# Mutating a minibinder against a ribonuclease P protein

The target was the ribonuclease P protein component from a Campylobacterales bacterium.

Target sequence: MKTTKDFNRVYKNSKTVHTSQFVLFYQADIEEYKIGIVASKKVGNAICRNRAKRLLRSHFLNHIEQLKTGYYILVAKPSLLDSDYNRITKIFFNSFNRLNTMKQ

Starting binder: MSEILKKIDLSGFSDKFKKKAEKALKIVEELKEKYGDNITFDEITDIIQDEIDLDSYKEIIALFMIIVELVEDIFGPDKVKADLNVEKLLQ

Predicted starting complex, target first:
């Protein structure tokens, strides 16, 4: 949905989980998958931000077939770039469960 | 504050954040004027993230969602669709 009305509705009815490596935002109010991937100045320069976005995208796509539809936003934290990939996979799985985003 | 931003309910956000949202709008408008459609959504968001320092992850998420609305309004919905639509990511 592409209107200002969608910001107000989506933002106010969302859930978040904070980890040491990322923040995961989820809102269930759509019947498709939309993903926003964010890396701010906190992560570093443009090279660092692009690497962080690629990591977040990879982890999301690895779980997508097990996820409910909805709007997902993933925000990188600085430590993401220094974390073991397989450990991040487990942290993502736990985070998706905490937000009740997994299909039954 | 522009017409686009006036329609967004920013209650719960500080005046400092609201000024940052207005700065993001100005940047999007300048990028449209300078580059037309010859700039990607990723490049737009990177420029804004370099220019605007945010205090919290709540604000980072909120600003990102505002940028989506601004880019859709100023550049058109197709500018954002490829970066947010998962079906294209799976191709």
């Amino acid at each position: 949905m592409k209107t200002t009305k969608d910001f107000n509705r989506v933002y106010k009815n969302s859930k978040t989980v904070h980890t040491s490596q990322f923040v995961l935002f989820y809102q269930a109010d759509i019947e498709e998958y939309k993903i926003g991937i964010v890396a701010s100045k906190k992560v570093g320069n443009a090279i660092c931000r692009n690497r962080a976005k690629r990591l977040l995208r990879s982890h999301f796509l690895n779980h997508i077939e097990q996820l409910k539809t909805g709007y997902y936003i993933l925000v990188a934290k600085p430590s993401l770039l220094d974390s073991d990939y397989n450990r991040i996979t487990k942290i993502f799985f736990n985070s998706f469960n905490r937000l009740n985003t997994m299909k039954q | 504050m522009s017409e686009i931003l006036k329609k967004i309910d920013l209650s719960g956000f500080s005046d400092k954040f609201k000024k940052k949202a207005e700065k993001a709008l100005k940047i999007v408008e300048e990028l449209k004027e300078k580059y037309g459609d010859n700039i990607t959504f990723d490049e737009i968001t990177d420029i804004i993230q370099d220019e605007i320092d945010l205090d919290s992850y709540k604000e980072i998420i909120a600003l990102f969602m505002i940028i989506v609305e601004l880019v859709e309004d100023i550049f058109g919905p197709d500018k954002v669709k490829a970066d947010l639509n998962v079906e294209k990511l799976l191709q």

All structures and binding effects described here were computed, not measured.

## The binder's helices and early loop

The first design was Q49E/I60L/E72Y/L84I. Binder Gln49 grazed target Val38 through Lys41, Ile60 lay against target Lys42 and Val75, Glu72 brushed target Lys2, and Leu84 shared a backbone hydrogen bond with target Ile35. The combination underperformed badly in silico and was dropped. Glu49 gained salt bridges to target Arg49 and Lys53, but the Ile35 bond and several Lys42 contacts vanished, losses that may have outweighed the new charge pairs.

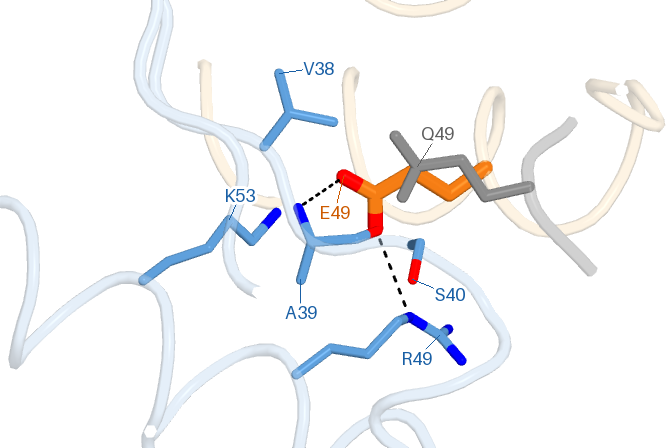
Q49E beside target Val38, Arg49 and Lys53, with the old side chain gray, the new one orange and target residues blue. Dashes in these pictures mark polar contacts in a single prediction; the discussion ignores those that don't recur across predictions.

S11N changed a binder loop serine that had no lasting target contact. It was predicted to be harmless but no help, and was not kept. Asparagine found no partner either.

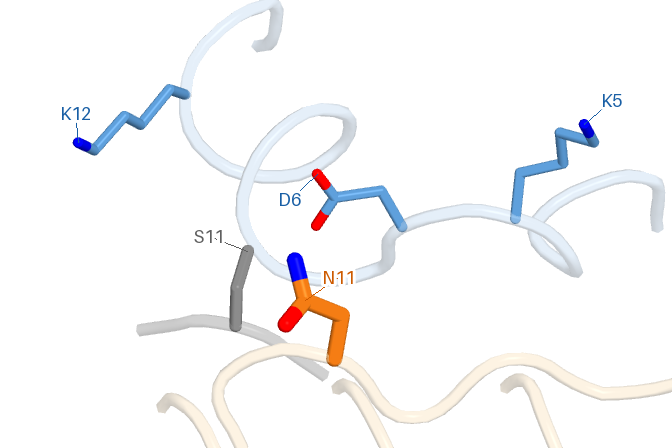
S11N with target Lys5, Asp6 and Lys12.

L84I then came alone, at the leucine whose backbone bonded to target Ile35. It scored level with the start, which remained the working design. Isoleucine kept the bond and rested against target Ile35 and Tyr71, so this mutation alone seemed unlikely to explain the first result.

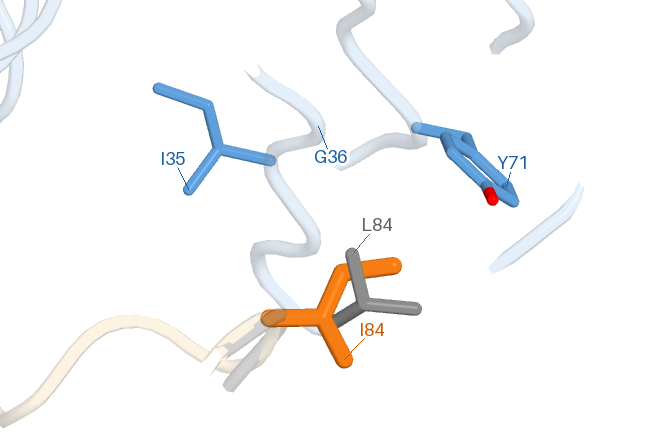
L84I with target Ile35, Gly36 and Tyr71.

E69D shortened a glutamate that touched target Thr3 and hydrogen-bonded to the Thr4 backbone. Predicted to be harmless, it brought no gain and was set aside. Aspartate only skimmed target Lys5, suggesting that the original contacts contributed little.

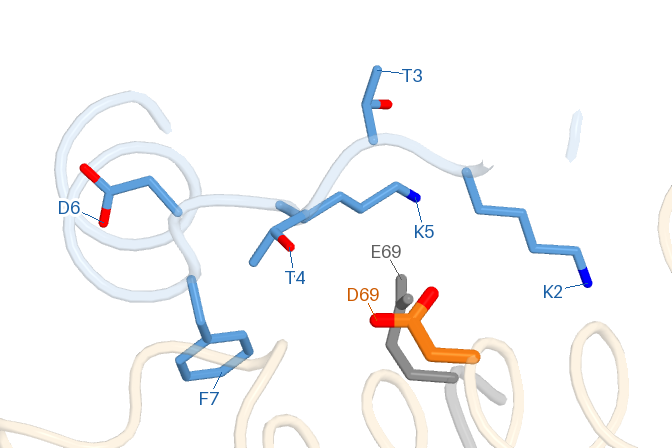
E69D with target Lys2 through Phe7.

In K7E/I8V/D73G/L89R, binder Lys7 had contacted target Thr4 and Asn8, and Ile8 had met target Thr4 and Phe7. Asp73 had no stable partner, while Leu89 grazed target Ile35 and Arg57. Performance in silico was about unchanged, so the start stayed. Of the new residues, only Val8 touched the target, at Phe7, hinting that the other contacts were dispensable.

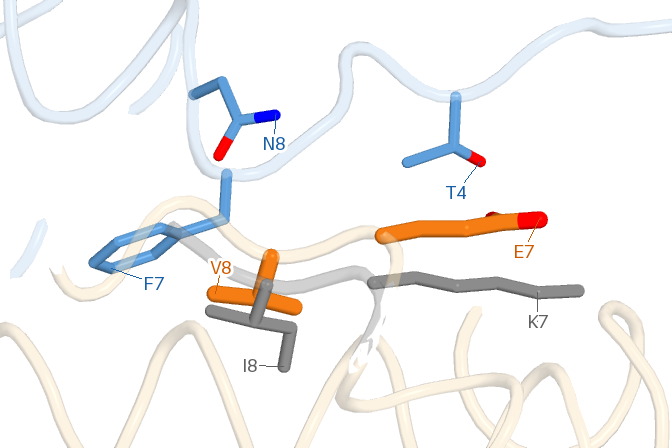
K7E/I8V with target Thr4, Phe7 and Asn8.

## Around target Val38 and Arg49

Q49M replaced the helix 3 glutamine that lightly touched target Val38 through Lys41. This design was superior by the score and became the working design. Methionine settled against Val38, and its flexible, nonpolar side chain probably suited that hydrophobic surface better than a polar amide did.

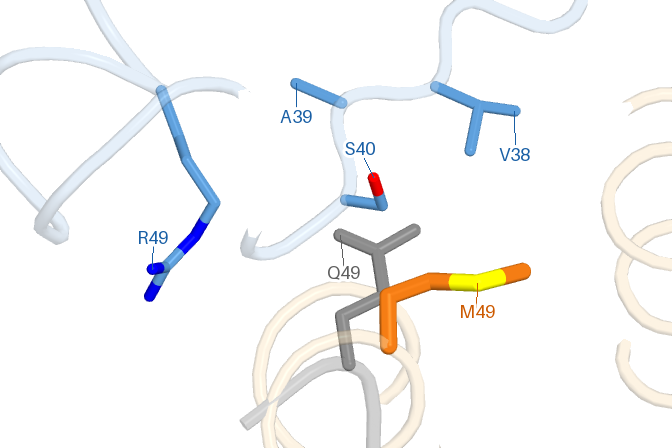
Q49M with target Val38, Ala39, Ser40 and Arg49.

Next door, D50S removed an aspartate that formed a salt bridge with target Arg49. The mutation was predicted to be neutral and was not adopted. Serine barely reached target Lys41 and Arg49, but binder Met49 gained a backbone hydrogen bond to Lys41, possibly in compensation.

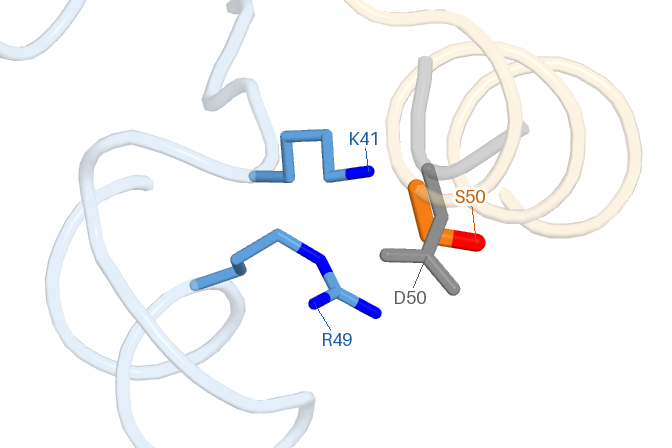
D50S with target Lys41 and Arg49.

I60Q put a polar residue in helix 4, where isoleucine had leaned on target Lys42 and Val75. The score hardly moved, and isoleucine stayed. Glutamine retained the Val75 contact and hydrogen-bonded to target Ser40, which may have offset the cost of bringing an amide into the interface.

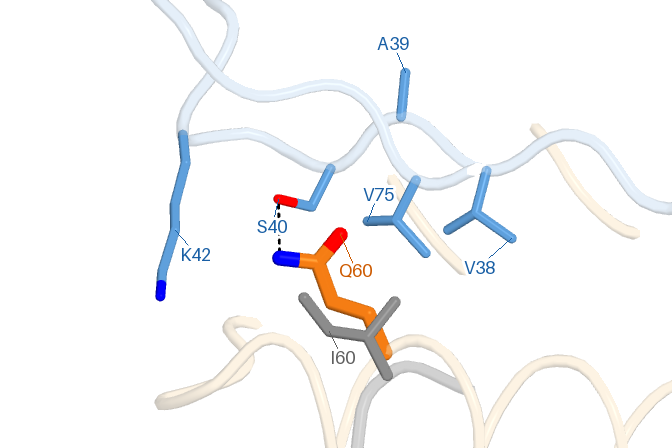
I60Q with target Val38, Ser40, Lys42 and Val75.

## Target Phe7 and the sheet

I66L exchanged the helix 4 isoleucine resting on target Phe7 for its isomer. It tied with the working design in silico and was left behind. Leucine also reached Phe7, so the exact branching seemed unimportant.

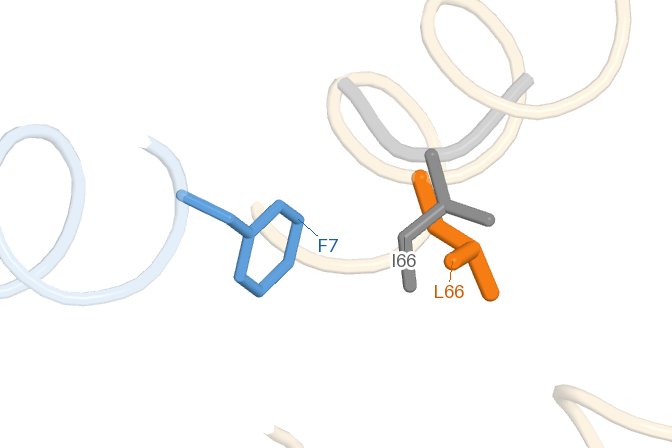
I66L with target Phe7.

K7N/D9N/M65I/D83L altered binder Met65, which nestled against target Phe7, Phe25 and Ile73, along with three residues making only glancing contacts. The set was predicted to be harmless, without earning a place. Ile65 kept all three hydrophobic partners. The backbone bond to target Ile35 passed from binder Leu84 to Leu83, so the main attachments apparently survived.

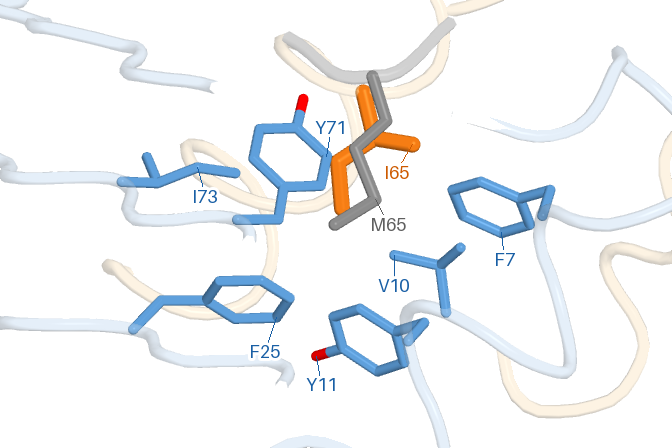
M65I with target Phe7, Tyr11, Phe25 and Ile73.

Next came I8Y/F13Q/D42W/Y57L. Binder Ile8 had touched target Phe7, Phe13 lacked a steady partner, Asp42 paired with target Lys53, and Tyr57 spanned target Val23, Val75 and Lys77. Inferior by the score, the design was discarded. The binder shifted, Trp42 met target Ile37 and Arg57, and Leu57 retained only target Val23. Reduced coverage of the sheet and lost salt bridges to target Arg49 and Lys53 were plausible causes, though neither was isolated.

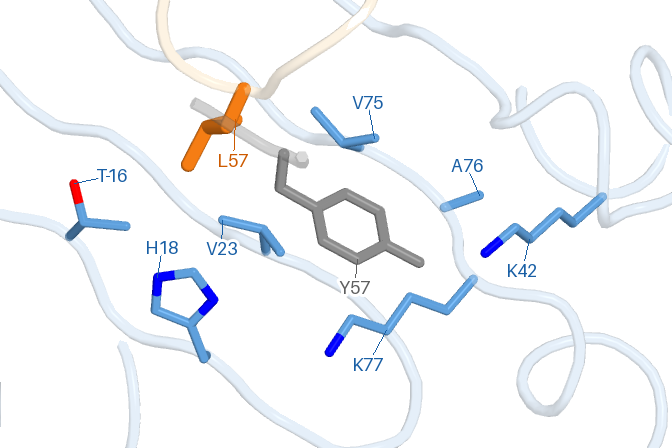
Y57L with target Val23, Val75 and Lys77.

D46N/F64L/I66E/L89Q changed binder Asp46, salt-bridged to target Arg49, and Phe64, seated on target Gly36, Val38 and Ile73. Ile66 had met target Phe7, and Leu89 had brushed target Arg57 and Leu61. This set was predicted to be very harmful and was rejected. In the shifted complex, Leu64 kept its partners and Asn46 hydrogen-bonded to target Asn50 and Lys53, but binder positions 8 and 66 both lost Phe7. Placing a charge beside that aromatic ring may have been costly, as may losing the salt bridge.

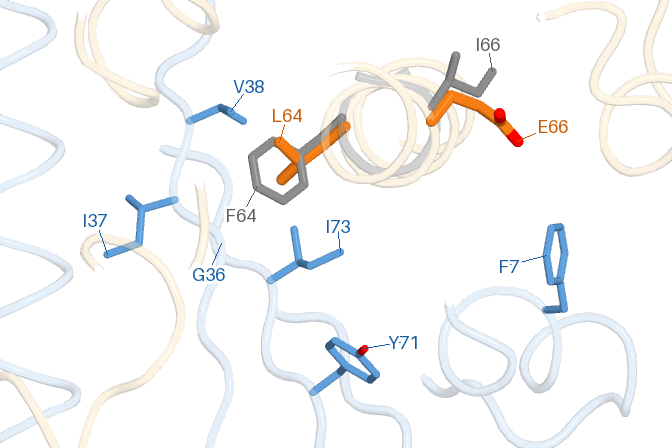
F64L/I66E with target Phe7, Gly36, Val38 and Ile73.

## The target strand at Lys34 and Ile35

In D50S/I66V/K81D/L84V, binder Asp50 had paired with target Arg49, Ile66 had touched target Phe7, Lys81 had no regular contact, and Leu84 had bonded to the backbone of target Ile35. The result outperformed the working design in silico and replaced it.

Asp81 formed a salt bridge with target Lys34. Val84 kept the backbone bond while fitting against target Lys34 and Ile35, and Val66 still reached target Phe7. Binder Asp42 also switched from target Lys53 to Arg57. Because D50S alone had been neutral, complementary charge and closer packing along this strand offered a likely explanation, although no single mutation could be credited.

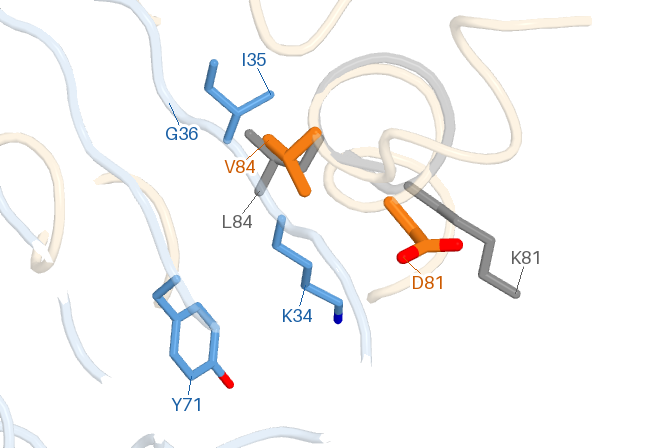
K81D/L84V with target Lys34, Ile35, Gly36 and Tyr71.

## The target's hydrophobic face, from Tyr11 to Val38

L10I/F13Y/I61V/E72Y followed. In the new working design, binder Leu10 and Phe13 touched target Phe7, with Phe13 also on target Tyr11. Ile61 covered target Phe25, Ile73 and Val75, and Glu72 grazed target Thr3. The design underperformed in silico and was not retained. Both loop positions lost Phe7, while Val61 gained Tyr11 but lost Val75. Thinner hydrophobic packing may have outweighed Tyr72's contacts with target Thr3 and Lys5.

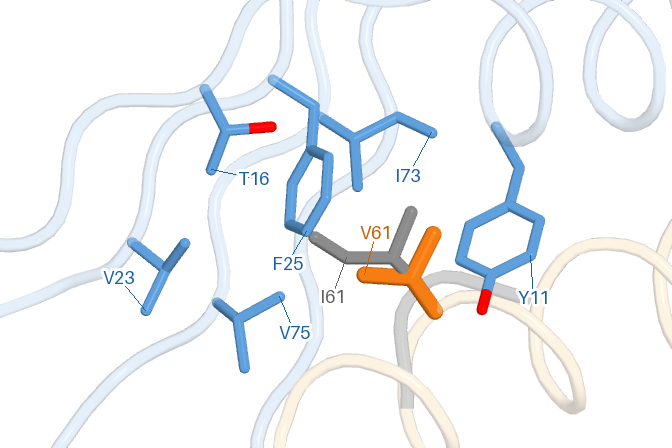
I61V with target Tyr11, Phe25, Ile73 and Val75.

I8L/F13V/M49W/A62Y changed the methionine on target Val38 and three binder residues that together covered target Phe7 and Tyr11. The predicted effect was harmful, and the working design stood. Trp49 reached no additional partner despite its bulk. Tyr62 touched both target rings, but Leu8 and Val13 lost their hold on them, perhaps loosening the loop.

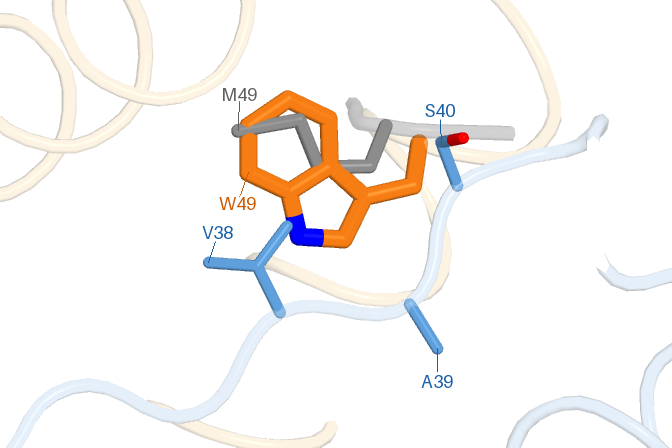
M49W with target Val38, Ala39 and Ser40.

D42E/M49R/K58M/A62K replaced binder Asp42, paired with target Arg57, and Met49, on target Val38, plus Lys58 and Ala62, which respectively brushed and pressed against target Tyr11. It was far inferior by the score and was dropped. The binder could not be placed reliably, leaving no contacts to explain the result. One possibility was that Arg49 and Lys62 on the binder brought positive charge onto hydrophobic patches of an already basic surface.

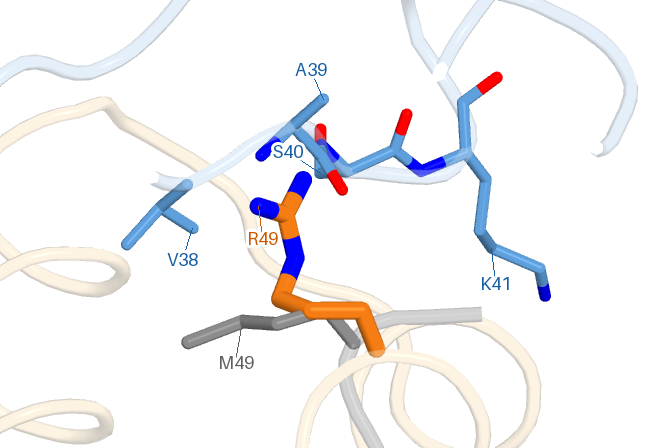
M49R laid onto the earlier design's pose, with target Val38, Ala39, Ser40 and Lys41.

## The whole interface

The best design carried Q49M/D50S/I66V/K81D/L84V. It far outperformed the start in silico, and its interface was predicted with confidence.

Final binder: MSEILKKIDLSGFSDKFKKKAEKALKIVEELKEKYGDNITFDEITDIIMSEIDLDSYKEIIALFMVIVELVEDIFGPDKVDADVNVEKLLQ

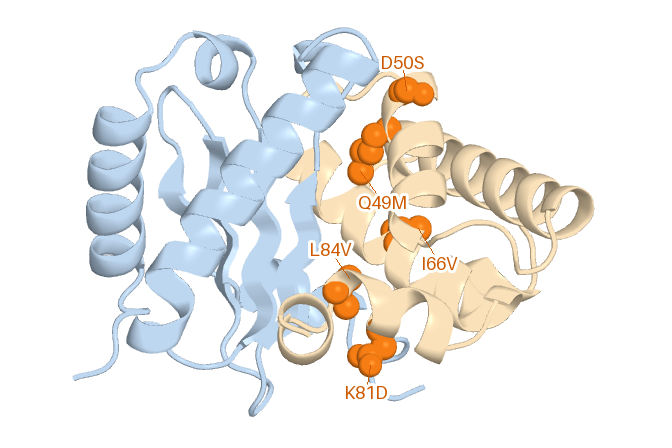
The final complex, with the target pale blue, the binder pale orange and side chains that differ from the start as orange spheres.

The predictions favored a hydrophobic center on binder helix 4, with Tyr57, Ile61, Phe64 and Met65 covering the target's sheet. Nonpolar binder residues at 8, 10, 13, 62 and 66 enclosed target Phe7 and Tyr11, and position 66 accepted isoleucine, leucine or valine. Methionine at binder position 49, against target Val38, was the only gain traced to a single mutation.

Around that center, the predictions favored aspartates at binder positions 42, 46, 53 and 81, facing target lysines and arginines. Binder Val84 and Val86 added packing and backbone bonds to target Ile35 and Tyr33, respectively. Designs fared worse when they put charges at binder positions 49, 62 or 66, shrank 57 or 61, or pulled the loop away from target Phe7, though each of these warnings came from mutations made in combination.